# A nanobody against a Thalassospira anti-sigma factor antagonist

A methionine, with its long, flexible, sulfur-bearing side chain, stands out on one helix of the site studied here. The target is an anti-sigma factor antagonist from Thalassospira, possibly a single domain of it, and the binder is a 112-residue nanobody. All structures and outcomes are computed predictions, which real binding may not follow.

Target sequence: MALEVKIDGSVHIILMVGRLDSSSAGEAETTVKAVIDQGATRLLIDMSGLDYISSAGLRVVLVAAKNMQKSGGAMAICGMSPSVREVFEMTGFLKILKVYDRESEAKEALEG

Starting nanobody: EVQLVESGGGLVQAGGSLRLSCVASGIDVVHINIAWYRQPPGNERDWVATILGEFTIYADSVKGRFTVSRDNAKNTLYLQMNSLEPEDTATYYCWDVNRKIWGQGTLVTVSS

Predicted starting complex, target first:
């Protein structure tokens, strides 16, 4: 699992590459928490490089969403593969999260 | 073989309560992560709630009335349904997030 963090304007972007499962969830959670603790108010999780997500990975995303909501910030997700999107759909995550096809759409929504 | 078995369904009057169980067998699961679904007669399965570790999320239609809980010692998850309405009449299923397997369902009928 590779995690890249960048800032584009007012948006903190976390690119996730590989598999988000029980073996990688700890590293992912630590990275996301660090970004939020540094005062991120607009968080974009870019999943365009993500091949797989387990329930452990879904928990990381849920914790991030709840923390951003608690701080009054906003969070979005983009770039899901069909297989990752199916997991989000089946667990109801698509009904509670802001999801976009492309990074540009998600950034526009977060900035606007 | 890994199986999920729902139980606790039955006939209940509107305004009443019912508790469903989802028992996992064939696996030694410390943390069961599932989504509850329901299928009203003649309709598609609708997402109800998801439990991921300590975190729960609910469909808007059941929020405040339904609660998911777990008993890890029994490999059992519960769906507590309060303030039941005729619209809650459905076969209720649990779905294991990681293994992507369904239980066989338990029928809940709410009479007016």
């Amino acid at each position: 699992m590779a995690l890249e963090v960048k800032i584009d304007g007012s948006v903190h972007i976390i690119l996730m590459v590989g598999r988000l499962d029980s073996s990688s969830a700890g590293e992912a959670e630590t990275t996301v928490k660090a970004v939020i603790d540094q005062g991120a108010t607009r968080l974009l999780i870019d999943m365009s490089g993500l091949d797989y997500i387990s329930s452990a990975g879904l928990r990381v995303v849920l914790v991030a969403a709840k923390n951003m909501q608690k701080s009054g910030g906003a969070m979005a997700i983009c770039g899901m593969s069909p297989s990752v999107r199916e997991v989000f759909e089946m667990t109801g995550f698509l009904k509670i999260l802001k999801v976009y096809d492309r990074e540009s759409e998600a950034k526009e929504a977060l900035e606007g | 073989e890994v199986q999920l078995v729902e139980s606790g369904g039955g006939l209940v009057q509107a305004g009443g309560s019912l508790r469903l169980s989802c028992v996992a067998s064939g696996i030694d699961v410390v943390h069961i992560n599932i989504a509850w679904y329901r299928q009203p007669p003649g309709n598609e399965r609708d997402w109800v709630a998801t439990i991921l570790g300590e975190f729960t999320i609910y469909a808007d239609s059941v929020k405040g009335r339904f609660t998911v809980s777990r008993d890890n010692a029994k490999n059992t998850l519960y769906l507590q349904m309060n303030s039941l309405e005729p619209e809650d009449t459905a076969t209720y299923y649990c779905w294991d997030v990681n293994r992507k397997i369904w239980g066989q369902g338990t029928l809940v009928t709410v009479s007016s």

Numbering runs sequentially along each chain and follows no antibody scheme. The methionine is target M90, in a mostly helical stretch from V87 to I96. A second helical stretch runs from target S55 to K66. In each round, a script mutates the best nanobody so far, the incumbent, and the variant is compared with it. Mutations always refer to the binder.

## CDR2 and the neighboring loops

Round 1 combines L52Y and I57D. Binder L52 lies against target S55, L58 and F93, and binder I57 against target L62, F93 and I96. The variant ranks far worse, with no reliable placement on the target. Tyrosine may crowd this greasy patch, while aspartate would bring it an unpaired charge.

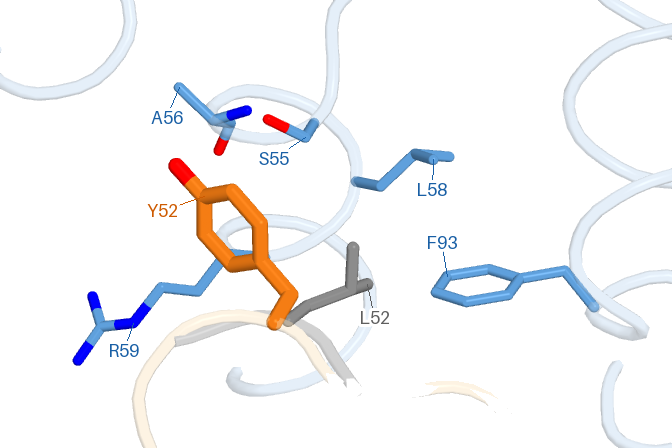
L52Y overlaid on the incumbent's pose near target S55, L58 and F93, with the old side chain gray, the new one orange and target residues blue. Dashes in these pictures mark polar contacts in a single prediction; some don't hold up in repeat predictions, and the text doesn't count them.

In round 2, L52D replaces the same leucine, and A35D replaces an alanine that only grazes target M90. The pair is expected to hurt badly, and the binding mode becomes uncertain. Covering a carboxylate with nonpolar surface strips away its water, a plausible cost at either position.

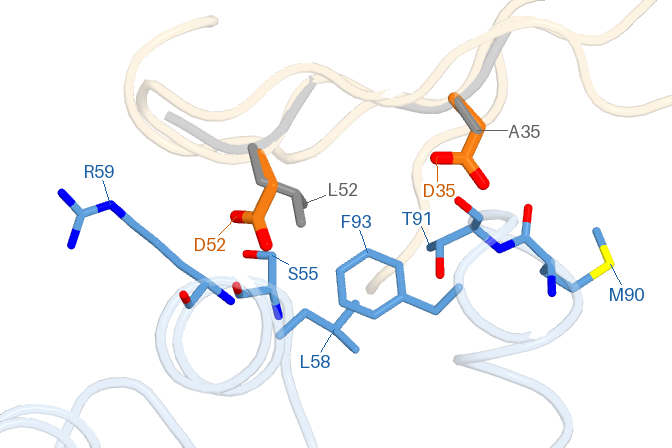
L52D and A35D overlaid on the incumbent's pose, with target L58, M90 and F93.

Round 3 brings A35N, F55R and N98L. Besides the alanine near target M90, these replace a ring spanning target R59, L62, V63 and K66, and an asparagine hydrogen-bonded to target S55 and its backbone. A much weaker binder is expected. No dependable complex emerges, perhaps partly because the arginine would face positive target residues.

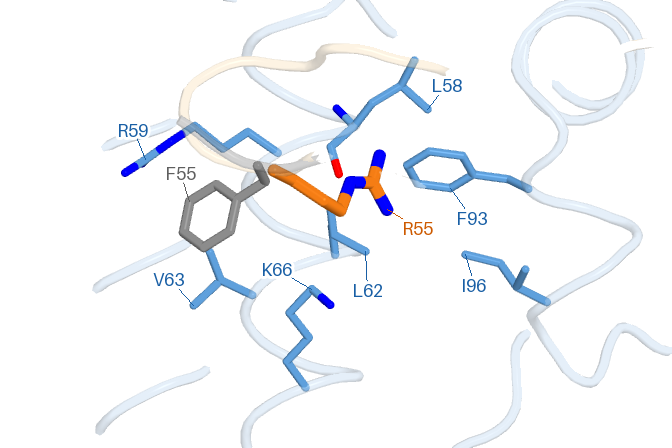
F55R overlaid on the incumbent's pose, with target R59, L62, V63 and K66.

Round 4 pairs F55H with N98L, again altering the ring on the target helix and the hydrogen bonds to target S55. This is computed to be strongly unfavorable. Histidine retains only target L62, and leucine touches target S54 and S55 but has no side-chain group for hydrogen bonding. A new salt bridge from binder K100 to target E86 apparently cannot make up for these losses.

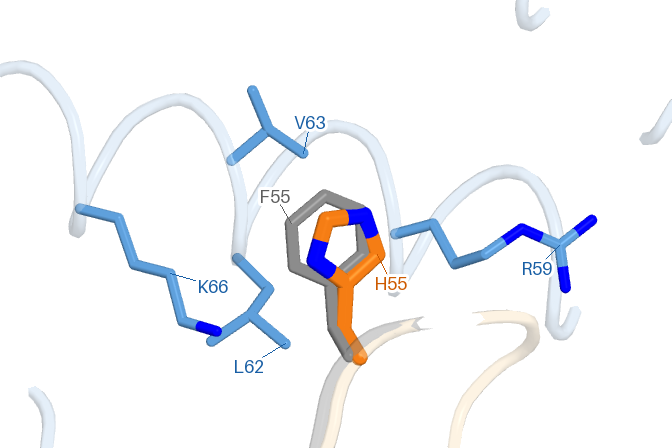
F55H beside target R59, L62, V63 and K66.

## Around target M90 and T91

Round 5 tries W95F, at a tryptophan resting on target M90, and N98Y, at the partner of target S55. The ranking is essentially unchanged, so the incumbent stays. Phenylalanine still meets target M90, while tyrosine hydrogen-bonds to the backbone of target I53 and S55 and touches S54 and V87. The salt bridge from binder K100 to target E86 returns, but binder Y37 and V97 lose some packing, so gains and losses may cancel.

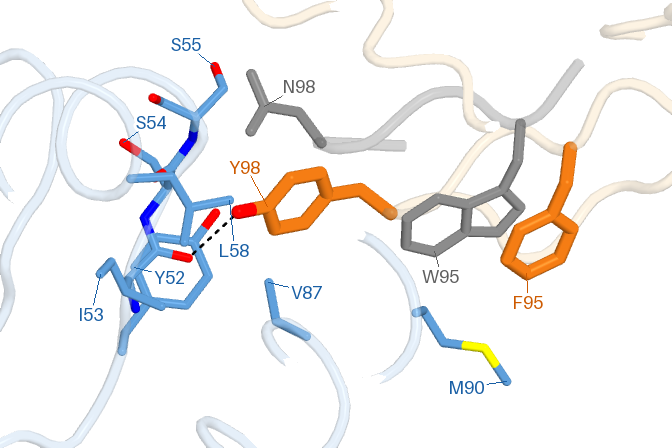
N98Y and W95F with target I53, S54, S55, V87 and M90.

Round 6 makes T50A and F55L. Binder T50 touches target T91 and hydrogen-bonds to its backbone, while binder F55 covers the helix around target L62. The design ranks far worse, and its position on the target is unresolved. Losing the hydroxyl, the broad ring or both could be responsible.

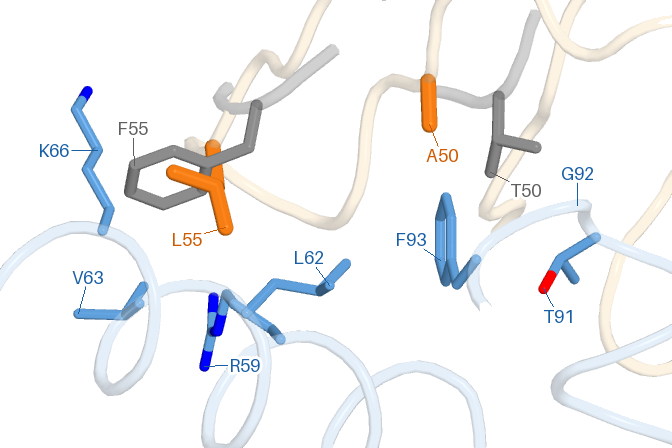
F55L and T50A with target R59, L62, K66 and T91.

Round 7 joins A35D, at the edge of target M90, with F55Y, over target L62 and V63. These mutations are expected to hurt greatly, and the model settles on no trustworthy arrangement. Tyrosine adds only a hydroxyl, so the aspartate, shared with round 2, is a reasonable suspect, though neither is tested alone.

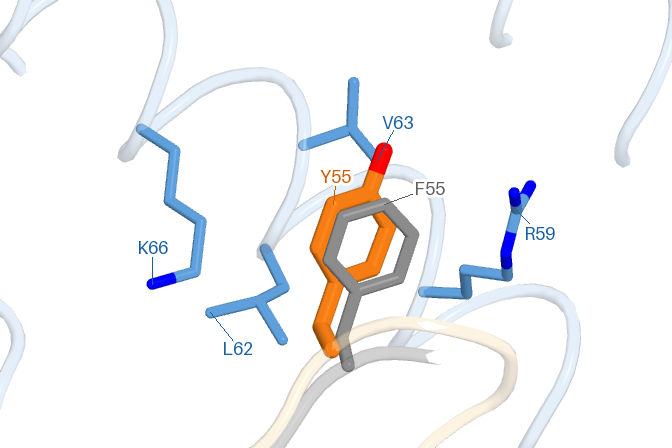
F55Y overlaid on the incumbent's pose, with target R59, L62, V63 and K66.

Round 8 introduces F55R, W95R and V97P. The original side chains contact the helix around target L62, target M90, and target S55 and T91, respectively. The computed effect is highly unfavorable, leaving no credible pose. Charges replace aromatic surfaces, and proline may also distort CDR3.

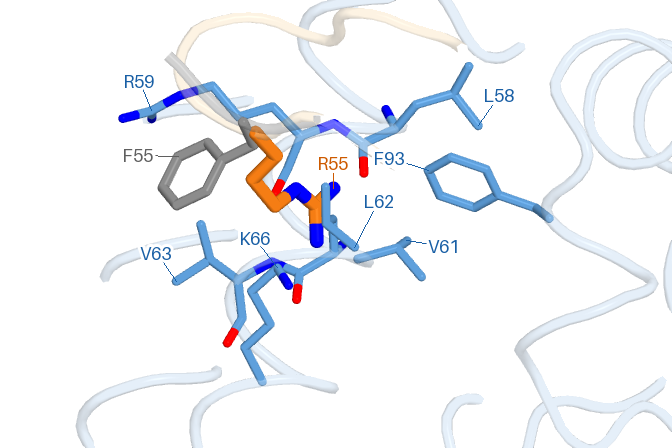
F55R overlaid on the incumbent's pose near target R59, L62 and K66.

In round 9, T50V alters the hydrogen-bond partner of target T91, and L52F the leucine against target S55, L58 and F93. The variant is expected to be a far weaker binder and cannot be placed with confidence. Valine has threonine's shape without its hydroxyl, and phenylalanine, like the earlier tyrosine, may be too bulky at 52.

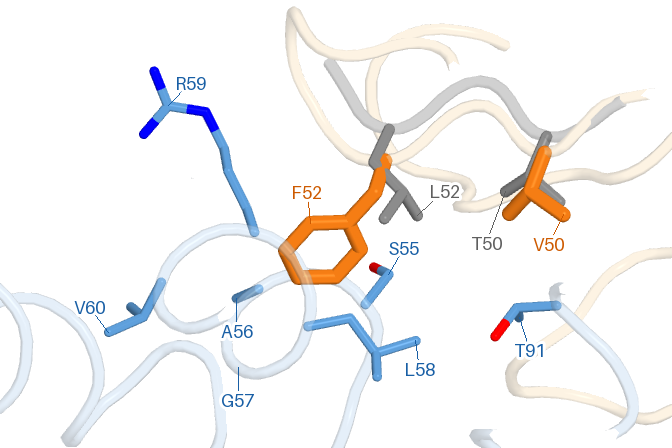
L52F and T50V overlaid on the incumbent's pose, with target S55, L58, R59 and T91.

## The hydrophobic patch and the CDR3 flank

Round 10 applies F55W to the ring along the target helix and I57S to the isoleucine touching target L62, F93 and I96. It ranks worse, though by less than the earlier losses. Tryptophan preserves the helix contacts, whereas serine keeps only target F93. Binder T50 gains target F93 and binder K100 pairs with target E86, but the thinner hydrophobic cover at 57 may matter more.

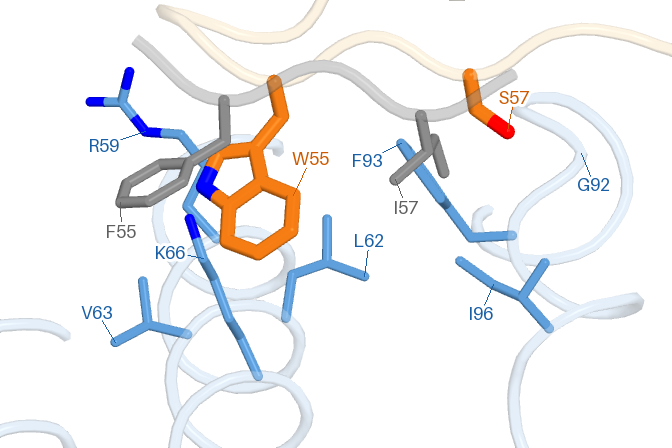
F55W and I57S with target R59, L62, K66, F93 and I96.

Round 11 tests W95R and K100R, where the tryptophan leans on target M90 and the lysine just brushes target V87. A large unfavorable change is computed. Both arginines reach target M90, and binder R100 forms a salt bridge with target E86. However, binder Y37 and V97 lose packing, and binder N98 loses its bond to the target S55 backbone. Charged groups may be poor company for the methionine.

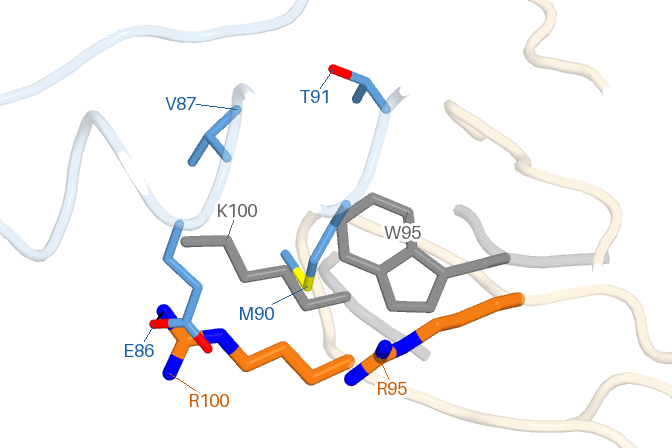
K100R and W95R with target E86, V87, M90 and T91.

Round 12 combines F55I, on the helix around target L62, with V97N, against target S55 and T91, and N98Y, at the hydrogen bonds to that serine. The set ranks far below the incumbent and yields no convincing complex. Since round 5 accommodates N98Y, suspicion leans toward the lost ring or the newly polar position 97.

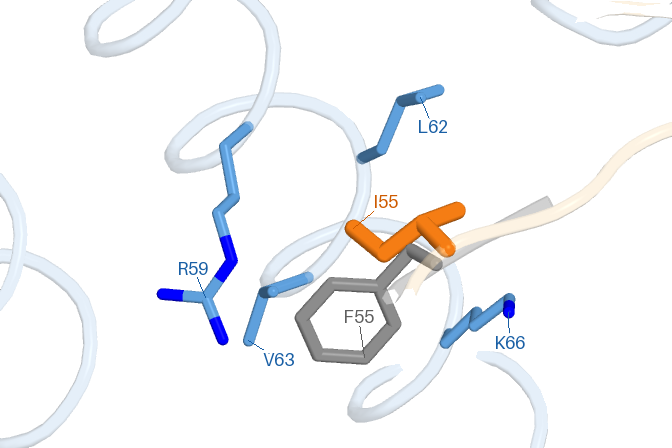
F55I with target R59, L62, V63 and K66.

Round 13 enlarges two side chains through A35I, near target M90, and V97I, against target S55 and T91. This is expected to hurt substantially. Binder I35 now presses against target M90 and T91, yet binder I97 hardly reaches T91. Binder W102 leaves target M90, and binder N98 loses its bond to the target S55 backbone. Added bulk at 35 may push CDR3 out of place.

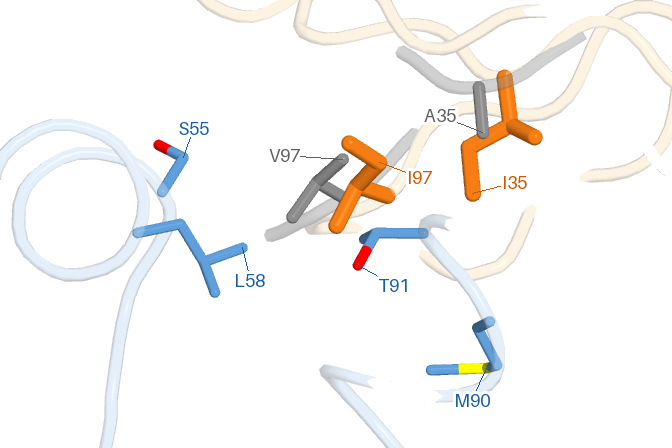
V97I and A35I with target S55, L58, M90 and T91.

## Polar contacts at target S55 and T91

Round 14 makes N33V and T50D, at residues hydrogen-bonded to target S55 and T91, respectively, plus F55N on the target helix. The result is expected to be a much weaker binder. Valine and aspartate still touch their partners but without those bonds, and asparagine holds only target L62. Binder W47 also slips from target K95, suggesting a generally looser fit.

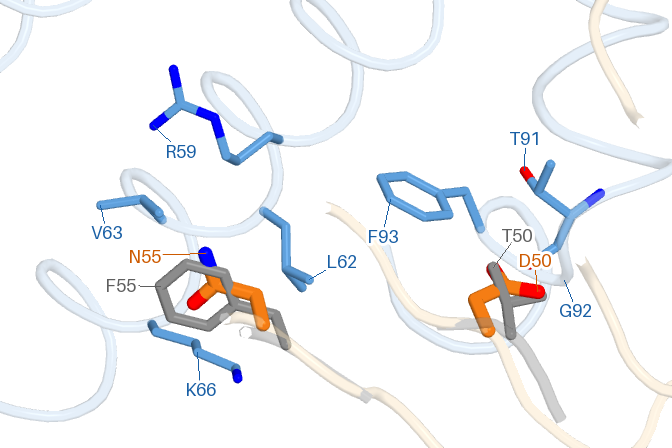
F55N and T50D with target R59, L62, K66 and T91.

Round 15 uses A35L beside target M90 and T50Y at the bond to the target T91 backbone. It ranks far worse, with no well-defined docking. Both positions may lack room for larger side chains, and tyrosine's hydroxyl would sit far from threonine's.

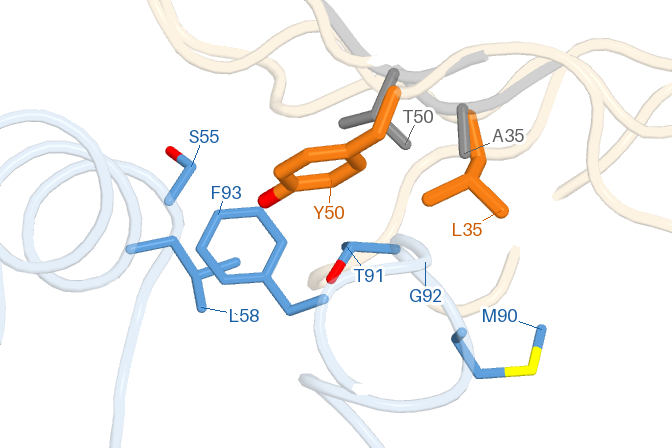
T50Y and A35L overlaid on the incumbent's pose, with target M90, T91 and F93.

Round 16 changes both asparagines that hydrogen-bond to target S55, through N33I and N98D. The pair is computed to be favorable and becomes the incumbent. Isoleucine trades its predecessor's hydrogen bond for packing against target S55, L58 and T91. Aspartate keeps the bonds to target S55 and its backbone and also touches S54. Binder T50 and F55 gain target F93, and binder I57 shifts from target L62 to G92, while binder V97 and W102 lose some contact. A carboxylate is a strong hydrogen-bond acceptor and may suit the serine at this helix start, but the two contributions cannot be separated.

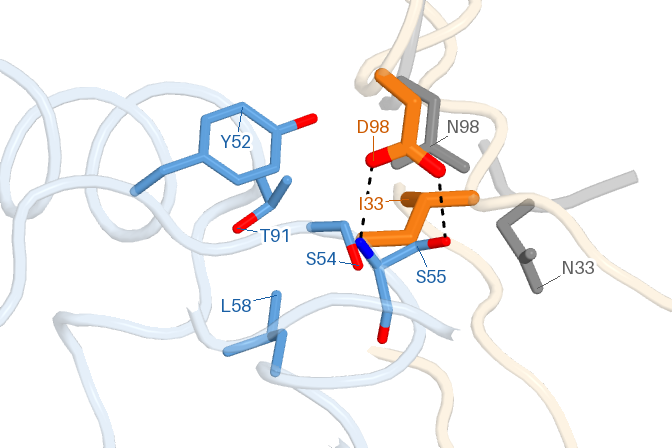
N98D and N33I with target S54, S55, L58 and T91.

## Packing between the target helices

Round 17 adds F55G and V97S to this incumbent, where binder F55 contacts target L62, V63, K66 and F93, and binder V97 contacts target T91. The mutations are expected to hurt severely. Glycine makes no lasting contact, although serine hydrogen-bonds to target S55 and binder I33 and W102 gain contacts. Salt bridges from binder E54 to target R59 and binder D60 to target K95 disappear, as if CDR2 loosens without its ring.

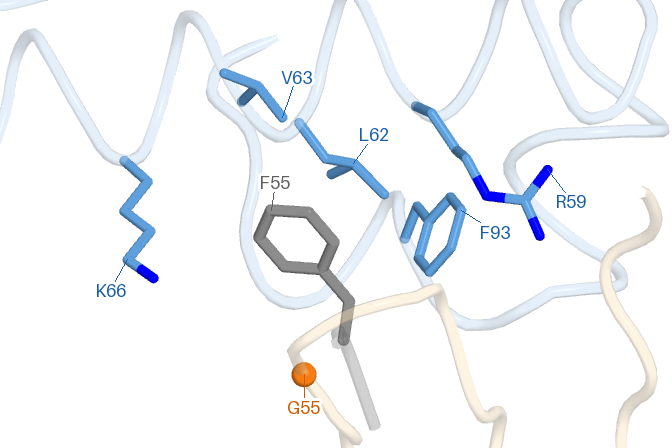
F55G with target R59, L62, V63, K66 and F93.

In round 18, I32D replaces a residue skimming target S55, and T50W replaces the threonine that bonds to the target T91 backbone and touches F93. The variant ranks far worse, and its pose is unreliable. Tryptophan probably overfills the space, while the aspartate's role is unclear.

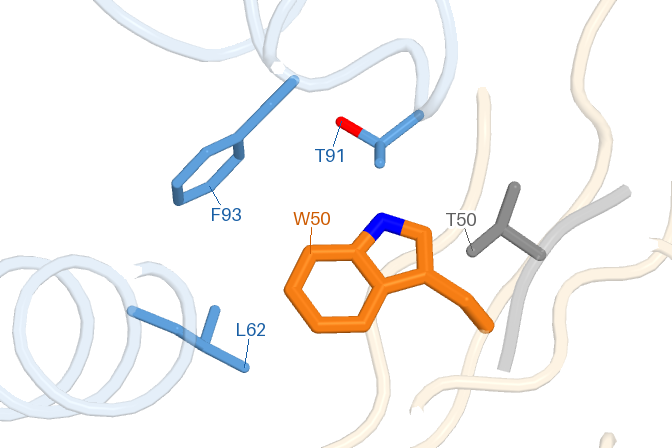
T50W overlaid or modelled beside target L62, T91 and F93.

Round 19 makes I33N, L52V and V97I. Binder I33 touches target S55, L58 and T91, binder L52 touches target S55, L58, R59 and F93, and binder V97 touches target T91. Together the changes are expected to help, and they are kept. The restored asparagine hydrogen-bonds to target S55, valine meets target R59, L62 and F93, and isoleucine reaches both target S55 and T91. Binder F55 regains target R59. The smaller residue at 52 may let the surfaces settle together. V97I also appears in the unfavorable round 13, so its effect may depend on its neighbors, or A35I may account for that loss.

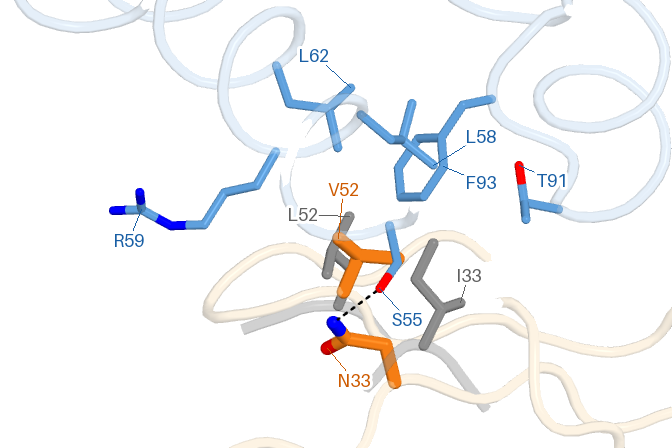
L52V and I33N with target S55, L58, R59, L62 and F93.

## What the target wants

The round 19 design is the best overall. It differs from the start by L52V, V97I and N98D, ranks far better, and has a confidently predicted interface.

Final nanobody: EVQLVESGGGLVQAGGSLRLSCVASGIDVVHINIAWYRQPPGNERDWVATIVGEFTIYADSVKGRFTVSRDNAKNTLYLQMNSLEPEDTATYYCWDIDRKIWGQGTLVTVSS

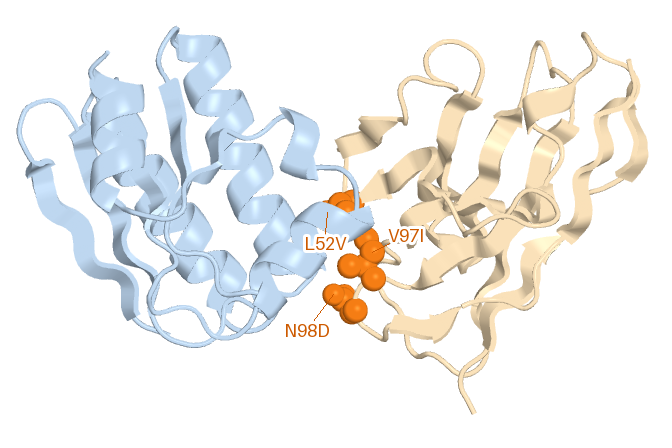
The final complex, with the target pale blue, the binder pale orange and side chains that differ from the start as orange spheres.

The predictions favor hydrophobic cover from CDR2 over target L62, V63, F93 and I96: a compact aliphatic residue at binder 52, phenylalanine at 55 and isoleucine at 57. Binder E54 and D60 border this patch, pairing with target R59 and K95.

Around target M90, they favor aromatics at binder 37 and 95, with a small alanine at 35. The target T91 backbone takes hydrogen bonds from binder W47 and T50. Target S55 is best served by asparagine at binder 33 and aspartate at 98, with a branched hydrophobic residue at 97.

The changes to avoid appear to be aromatics or charge at binder 52, added bulk or charge at 35, arginine at 95, and replacement of T50 or F55. Reaching target E86 never accompanies a better ranking. Because every round changes several residues, these preferences are inferences from combinations.